Replacements in a nanobody against a bacterial EndoU nuclease domain

Target, an EndoU nuclease domain-containing protein from Bacteroidota (possibly just one domain of it): MFPATWSNSKIMHAVSNVAINNQWVQQTGRAGAALTRSGHPVRFVVEGIYEGTKIRVIMTHTEIITAFTIR

Starting nanobody (VHH): QVQLVESGGGLVQTGGSLRLSCAASGRTSSIFLMGWFRQAPGKEREFVSSIIWGNGLTFYANSVKGRFTISRDNAKNTVYLQMNSLKAEDTAVYYCAAISISSLFRGGHDNMDYWGQGTQVTVSS

Folding the sequences together gives this model.
């Protein structure tokens, strides 16, 4: 769970900060492609820590699909 | 507000090269990604290439991989598209586009926030 003191705006900032500042690990598709061969967006996992909270982001090159806290 | 200005288009023969530039101005600190789209007459606008501003990861349409290279100059808020081994089917108006960080949460294909005016690339044999 995101810290209870974080506003929605803070959560979005934290998630985007993690996405910008951490290594992207490709989950689908070929290196450098925007789409898989079947036409679905290539997905990435990005993990990082923001203000002591570890966050995992699932995203494409143009969209955050979901994000959540991890231990 | 971000403004995008393309340059570098022109006429080139098959097999030739061109380098497109896109300069961003305004609130450029909010940019997450910049990229290139193109539209040929009678066709839908299609994705060409993009680069993530913060980490430099690049993405390409299959039709241009190996021939086109996207790069950035963060000090100048500028992205470049080096187009090599040009083919007649590369003829199109090329548009620079950018997505802001906040728009990553809205979803959707082709969800770019800002578009340039376009620059014509014509490849003749």
């Amino acid at each position: 769970m995101f810290p209870a003191t974080w506003s929605n705006s803070k959560i979005m900032h934290a998630v985007s900060n993690v996405a910008i500042n951490n290594q992207w690990v490709q989950q689908t598709g070929r290196a450098g492609a925007a789409l898989t061969r079947s036409g679905h967006p290539v997905r990435f996992v990005v993990e990082g820590i923001y203000e002591g909270t570890k966050i995992r982001v699932i995203m494409t090159h143009t969209e955050i699909i979901t994000a959540f806290t991890i231990r | 507000q971000v403004q995008l200005v393309e340059s570098g288009g022109g006429l080139v023969q098959t097999g030739g090269s061109l380098r497109l530039s896109c300069a961003a101005s305004g609130r450029t600190s909010s940019i997450f990604l910049m990229g290139w789209f193109r539209q040929a007459p009678g066709k839908e606008r299609e994705f060409v290439s993009s680069i993530i501003w913060g980490n430099g990861l690049t993405f390409y349409a299959n039709s241009v991989k190996g021939r086109f290279t996207i790069s950035r100059d963060n000090a100048k808020n500028t992205v470049y598209l080096q187009m090599n081994s040009l083919k007649a089917e590369d003829t199109a108006v090329y548009y620079c586009a950018a997505i802001s960080i906040s728009s990553l949460f809205r979803g959707g294909h082709d969800n770019m926030d800002y578009w340039g005016q376009g620059t014509q690339v014509t490849v003749s044999s």

The site spans the target's helical residues M12, V15, S16 and I20, strand residues F44, M59, E63 and I64, and loop residues W24, R30 to A34, H61 and T62. Numbering is sequential along each chain, not by an antibody scheme. All structures and outcomes here come from computation, and none from experiment. Each mutant is built on and compared with the reference, the best design so far, initially the starting nanobody.

1. Nanobody F32 in CDR1 rests against target I20 and W24, and I52 in CDR2 against W24 and H61. Is F32→L/I52→W predicted to bind worse than the reference? Prediction: Yes, far worse. The mutant finds no reliable binding position. Leucine may cover too little surface, or tryptophan may crowd the space beside W24; the two effects cannot be separated.

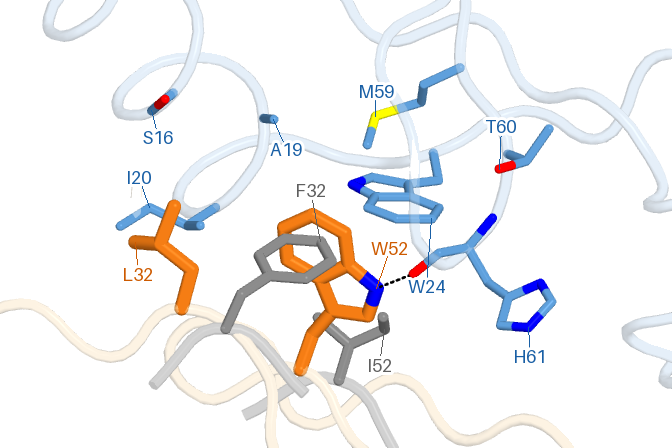
F32→L/I52→W near target I20, W24 and H61, with old side chains gray, new ones orange and target residues blue. The close-ups each come from a single predicted structure, whose polar contacts are dashed; only those that persist from model to model count as bonds in the text.

2. Nanobody F105 in CDR3 lies against target M12, V15, S16 and I64. Would you expect F105→G to help engage the target? Prediction: No, it should hinder engagement greatly. No convincing complex forms, probably because glycine leaves this mostly hydrophobic patch uncovered and loosens the loop.

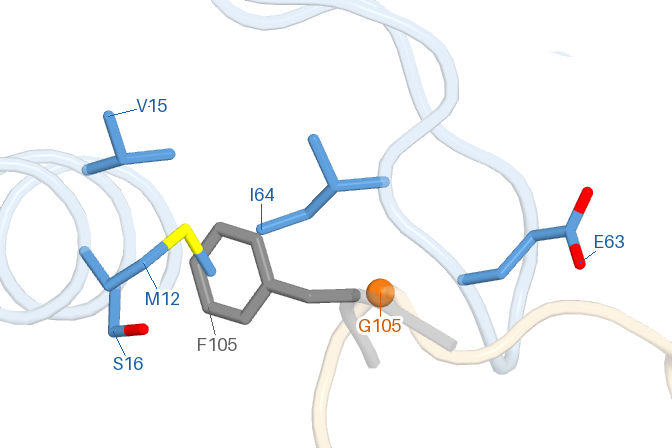
F105→G beside target M12, V15, S16 and I64.

3. Nanobody L104 in CDR3 touches target T62 and I64, and its backbone hydrogen-bonds to that of I64. Does L104→D favour or disfavour predicted binding? Prediction: It strongly disfavours it. The mutant cannot be placed with confidence. Burying a carboxylate against I64, close to the acidic E63, is likely to be costly.

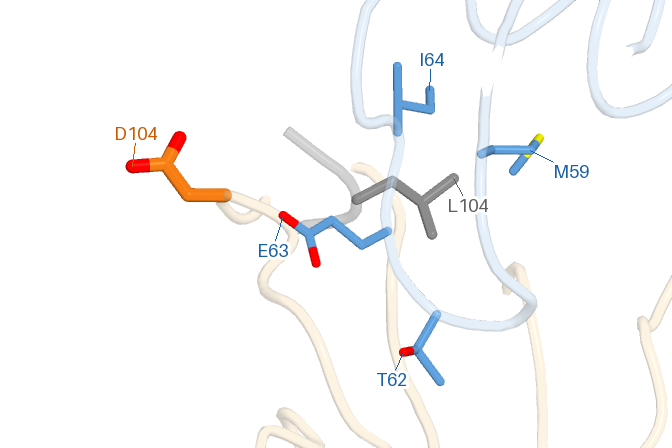
L104→D laid onto the reference's pose, with target M59, T62, E63 and I64.

4. Nanobody L33 in CDR1 contacts target H61, and I99 in CDR3 contacts T62. Does L33→S/I99→Q push predicted affinity up or down? Prediction: Up, by a large margin, and this mutant becomes the reference. S33 makes no lasting contact, while Q99 stays against T62 and hydrogen-bonds to its backbone. An amide plausibly suits this exposed loop backbone better than a hydrocarbon does, though either replacement could account for the gain.

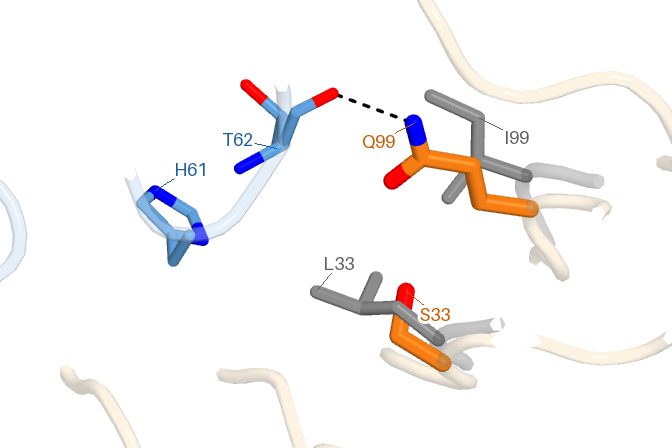
L33→S/I99→Q near target H61 and T62.

5. Nanobody L57 in CDR2 leans on target W24, and Q99 has its bond to the T62 backbone. Is L57→M/Q99→A expected to be a poorer binder than the reference? Prediction: Yes, much poorer. M57 keeps W24 and also reaches F44, but A99 loses touch with the target. The missing glutamine bond is the likelier cause, although methionine may contribute.

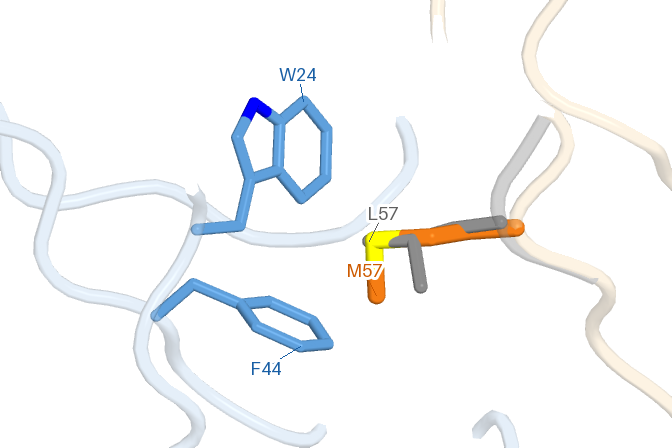
L57→M beside target W24 and F44.

6. Nanobody S103 in CDR3 only grazes target T62, while F105 covers M12, V15, S16 and I64. Should S103→R/F105→I help the nanobody engage? Prediction: No, it should hinder engagement. R103 still just brushes T62, I105 retains only M12, and nanobody L104 slips off T62. Isoleucine seems too small to span the patch as the aromatic ring does, but the arginine may share the blame.

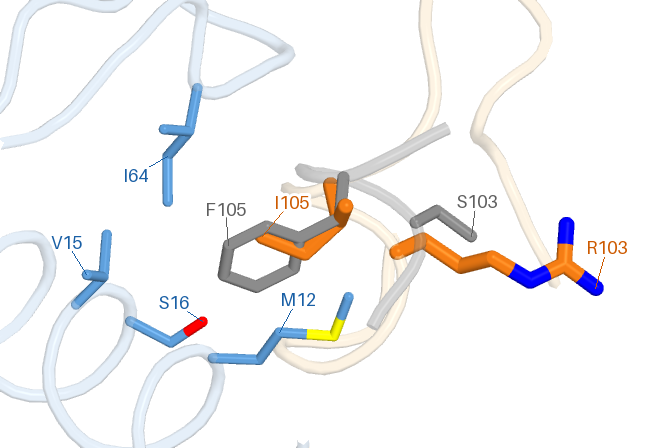
S103→R/F105→I, with target M12, V15, S16 and I64.

7. Nanobody N55 in CDR2 lightly touches target W24, and N111 in CDR3 hydrogen-bonds to the T62 backbone. What does N55→G/N111→R do to modelled binding? Prediction: It disfavours binding heavily. Neither new residue holds a contact, and nanobody framework residue F47 parts from target A34. Arginine may be too long to reproduce the asparagine's bond, and glycine may make CDR2 more mobile.

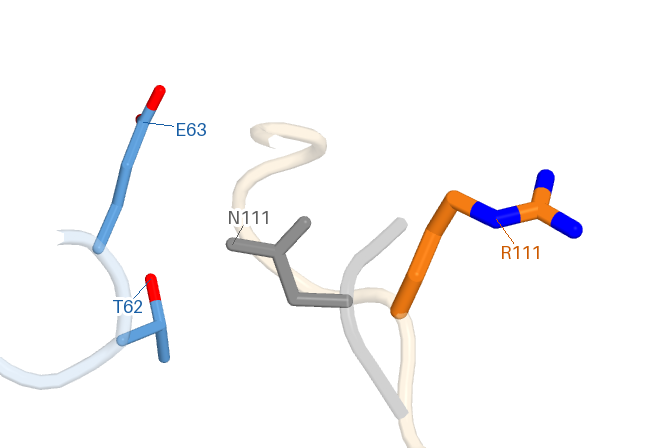
N111→R near target T62 and E63.

8. Nanobody N55 skims target W24, while L104 sits against T62 and I64. Which way does N55→W/L104→K move computed affinity? Prediction: Sharply down. No dependable arrangement with the target emerges. Lysine would put a charge into a largely nonpolar contact, and tryptophan adds bulk to the CDR2 turn, so either could be responsible.

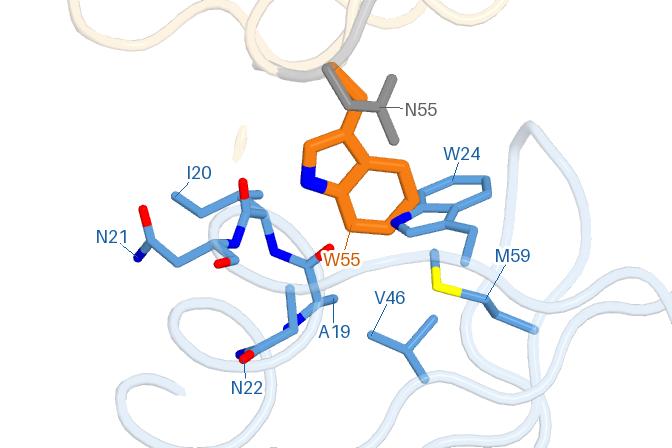
N55→W laid onto the reference's pose, with target I20, N21, N22 and W24.

9. Nanobody L104 combines side-chain contact with target T62 and I64 and a backbone bond to I64. Is L104→F predicted to bind less well than the reference? Prediction: Yes, far less well. F104 keeps those interactions and adds M59 and E63. Nanobody F59 also reaches target W24, and the nanobody's G108 backbone bonds to E63. The contacts do not explain the drop; perhaps the larger ring fits only by shifting the loop unfavourably.

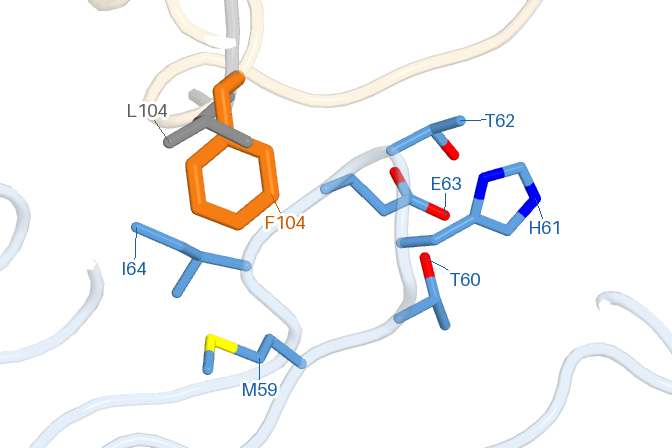
L104→F among target M59, T62, E63 and I64.

10. Nanobody L57 rests on target W24, and S103 is at the fringe of T62. Would you expect L57→P/S103→Y to aid engagement? Prediction: No, it should be a major hindrance. P57 stays on W24, but Y103 finds no stable partner. Nanobody F32 gains target A19, N55 gains a backbone bond with I20, and F59 gains W24, while F105 loses S16. This suggests a shifted fit, possibly because proline constrains CDR2 or tyrosine displaces CDR3.

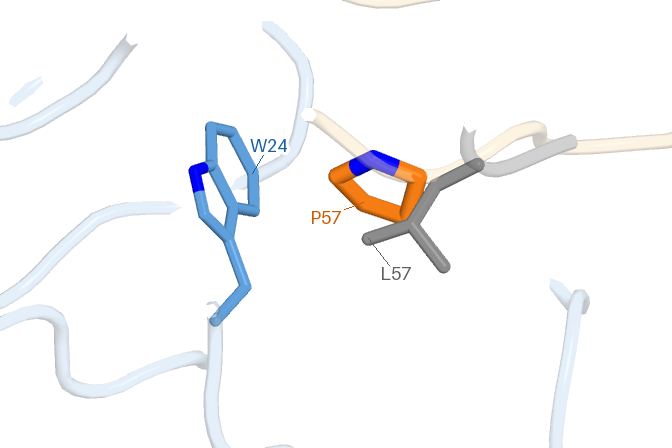
L57→P beside target W24.

11. Nanobody N55 makes only glancing contact with target W24. Is N55→E favourable or unfavourable for predicted binding? Prediction: Unfavourable. E55 settles against W24 and hydrogen-bonds to its backbone, but nanobody L104 loses target T62. The local gain may come at the expense of the fit elsewhere, or asparagine may simply suit the turn better.

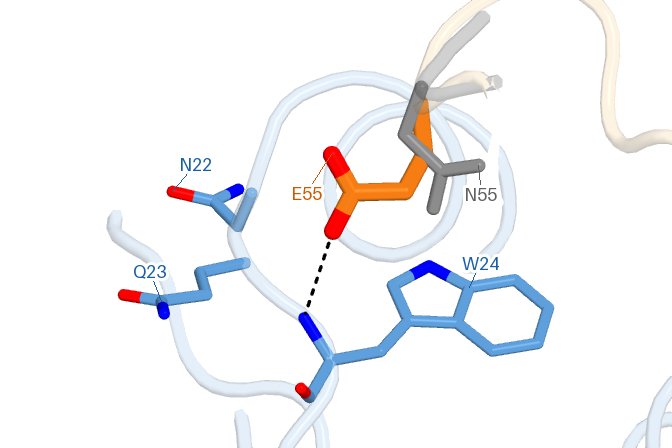
N55→E near target N22, Q23 and W24.

12. Nanobody Q99 lies against target T62 and bonds to its backbone. Does Q99→E raise or lower the expected affinity? Prediction: It lowers it greatly, leaving no trustworthy binding position. Glutamate has nearly the same shape as glutamine, but carries a negative charge and cannot normally donate a hydrogen bond. This suggests that the position needs a neutral donor.

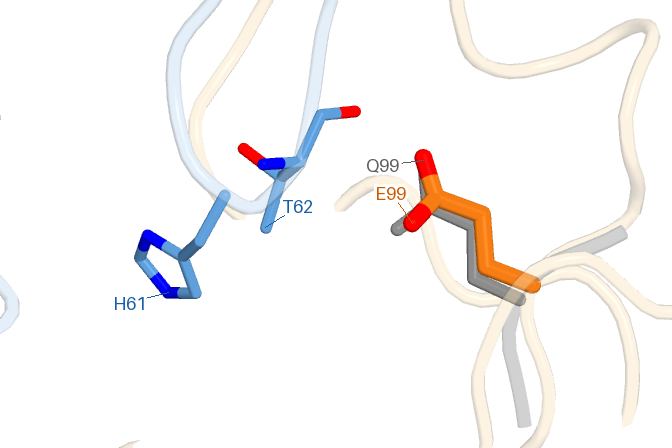
Q99→E beside target H61 and T62.

13. Nanobody T58 in CDR2 scarcely meets target G32, and R106 in CDR3 has no regular partner. Is T58→G/R106→Y worse than the reference in modelled binding? Prediction: No, they are comparable, and the reference is kept. G58 and Y106 remain just as peripheral, which probably explains the tolerance. Nanobody Y60 now lies against target G32 and the G108 backbone bonds to T62, without evident benefit.

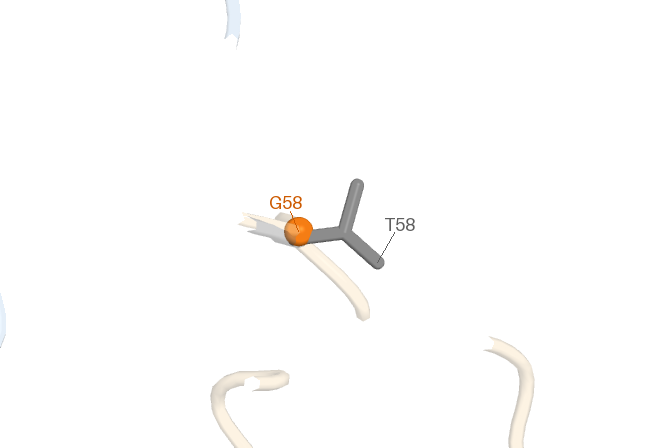
T58→G, with no target residue near enough to draw.

14. Nanobody Q99 and N111 both hydrogen-bond to the backbone of target T62. Should Q99→T/N111→Y improve engagement? Prediction: No, it should impair it severely. Both new residues merely brush T62, and a new bond from the nanobody's G108 backbone to target E63 does not compensate. Hydroxyls can form hydrogen bonds, but these side chains apparently lack the reach or orientation of the amides.

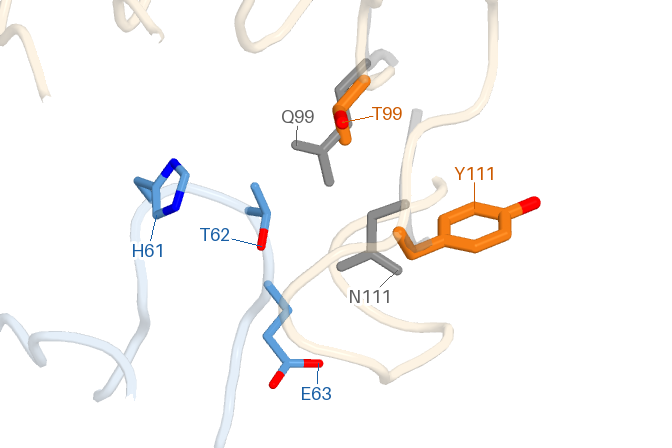
Q99→T/N111→Y near target H61, T62 and E63.

15. Nanobody S50 in CDR2 hydrogen-bonds to target H61. How does S50→G bear on predicted binding? Prediction: It strongly disfavours it. G50 no longer reaches the target, and nanobody F47 loses H61 too. The serine may help seat the histidine against the framework, and glycine may also loosen the nanobody's strand.

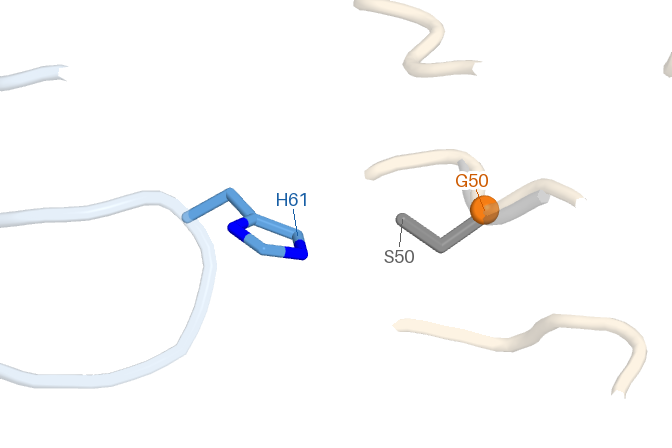
S50→G beside target H61.

16. Nanobody G54 in CDR2 has no consistent contact with the target. Does G54→S send computed affinity up or down? Prediction: Up, and this mutant becomes the reference, retaining S33 and Q99. S54 nestles against target I20 and hydrogen-bonds to its backbone. A small hydroxyl-bearing side chain seems able to bridge the gap to the helix without crowding it.

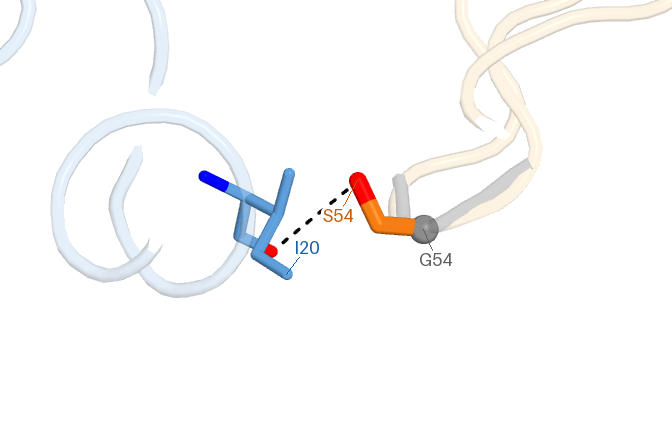
G54→S beside target I20.

17. Nanobody I52 now contacts only target W24, while L104 still holds T62 and I64. Is I52→L/L104→S predicted to be a weaker binder than the reference? Prediction: Yes, far weaker. The complex can no longer be modelled with confidence. Serine removes most of the hydrophobic surface at 104, consistent with a need for leucine there, but the altered branching at 52 could also matter.

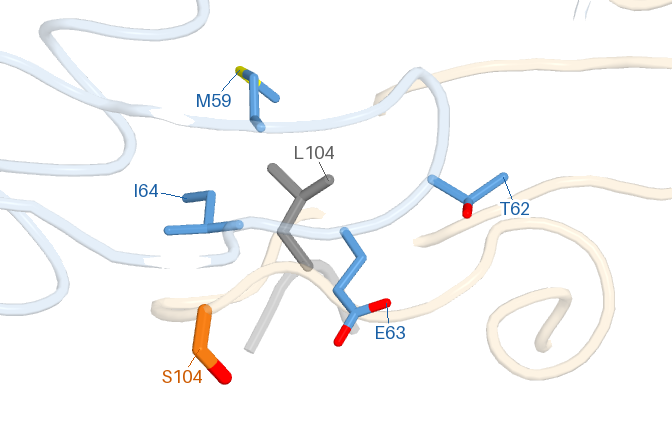
L104→S laid onto the reference's pose, with target M59, T62, E63 and I64.

18. Nanobody L57 sits against the ring of target W24. Would you expect L57→I to help engagement? Prediction: No, engagement seems unaffected, and the reference stands. I57 keeps W24, presumably because it offers a similar hydrophobic surface. Nanobody S50 loses its bond to target H61 and K65 its contact with G32, at no apparent cost, so the S50 bond alone may not explain that serine's value.

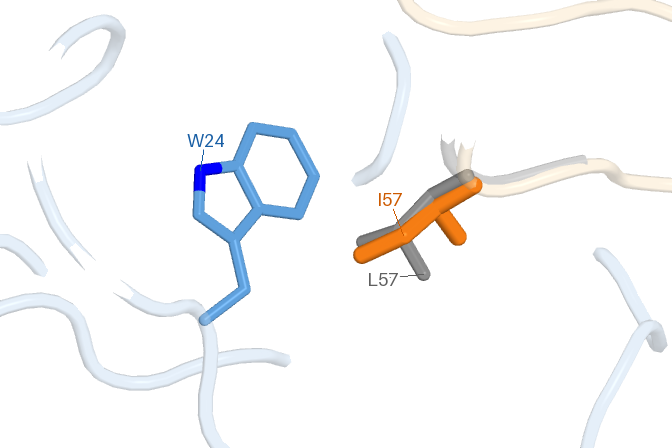
L57→I beside target W24.

19. Nanobody N55, now next to S54, still only skims target W24. Does N55→W favour or disfavour modelled binding? Prediction: It disfavours it markedly. W55 lies against target N22 and Q23, while nanobody F32 loses M59 and S50 loses its bond to H61. The bulky ring may tilt the nanobody away from its better fit.

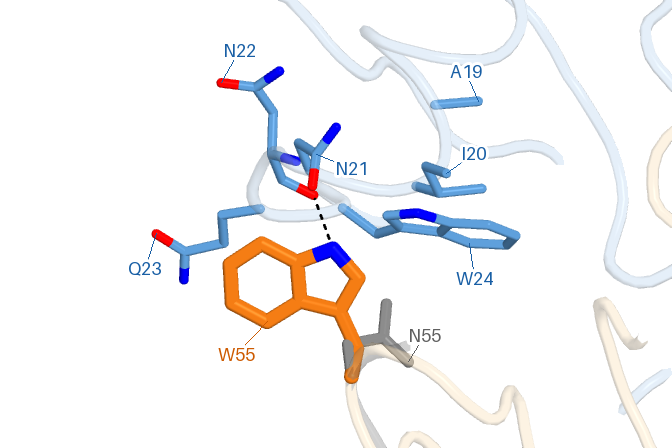
N55→W near target N22, Q23 and W24.

The best design overall is mutant 16, which carries L33→S/G54→S/I99→Q. Its interface is modelled with confidence, and it is predicted to bind far better than the starting nanobody.

Final sequence: QVQLVESGGGLVQTGGSLRLSCAASGRTSSIFSMGWFRQAPGKEREFVSSIIWSNGLTFYANSVKGRFTISRDNAKNTVYLQMNSLKAEDTAVYYCAAQSISSLFRGGHDNMDYWGQGTQVTVSS

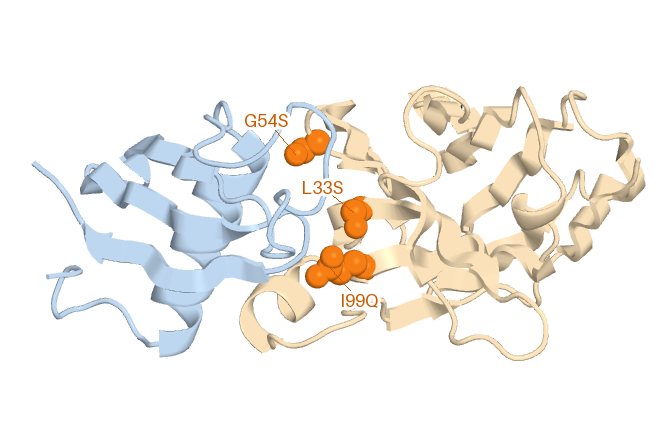
The final complex, with the target pale blue, the nanobody pale orange and side chains that differ from the start as orange spheres.

What does this target want from a binder? The predictions favour hydrophobic side chains of well-matched size. Nanobody F105 supplies an aromatic ring over target M12, V15, S16 and I64, and L104 a medium aliphatic side chain against T62 and I64. Nanobody F32, I52 and leucine or isoleucine at 57 surround target W24. Framework F47 and F59 meet target A34 and H61, and Y60 and K65 bond to the backbone of G32 and A31, though these positions are untested.

The predictions also favour neutral polar groups: nanobody Q99 and N111 at the backbone of target T62, S54 at the backbone of I20, and S50 beside H61. The benefit of Q99 over isoleucine is seen only together with S33. They argue against glycine at 50 or 105, a negative charge at 99 or 104, an aromatic ring at 104, and glutamate or tryptophan in place of N55. Added contacts alone are a poor guide, since several mutants gain them and are still predicted to bind worse.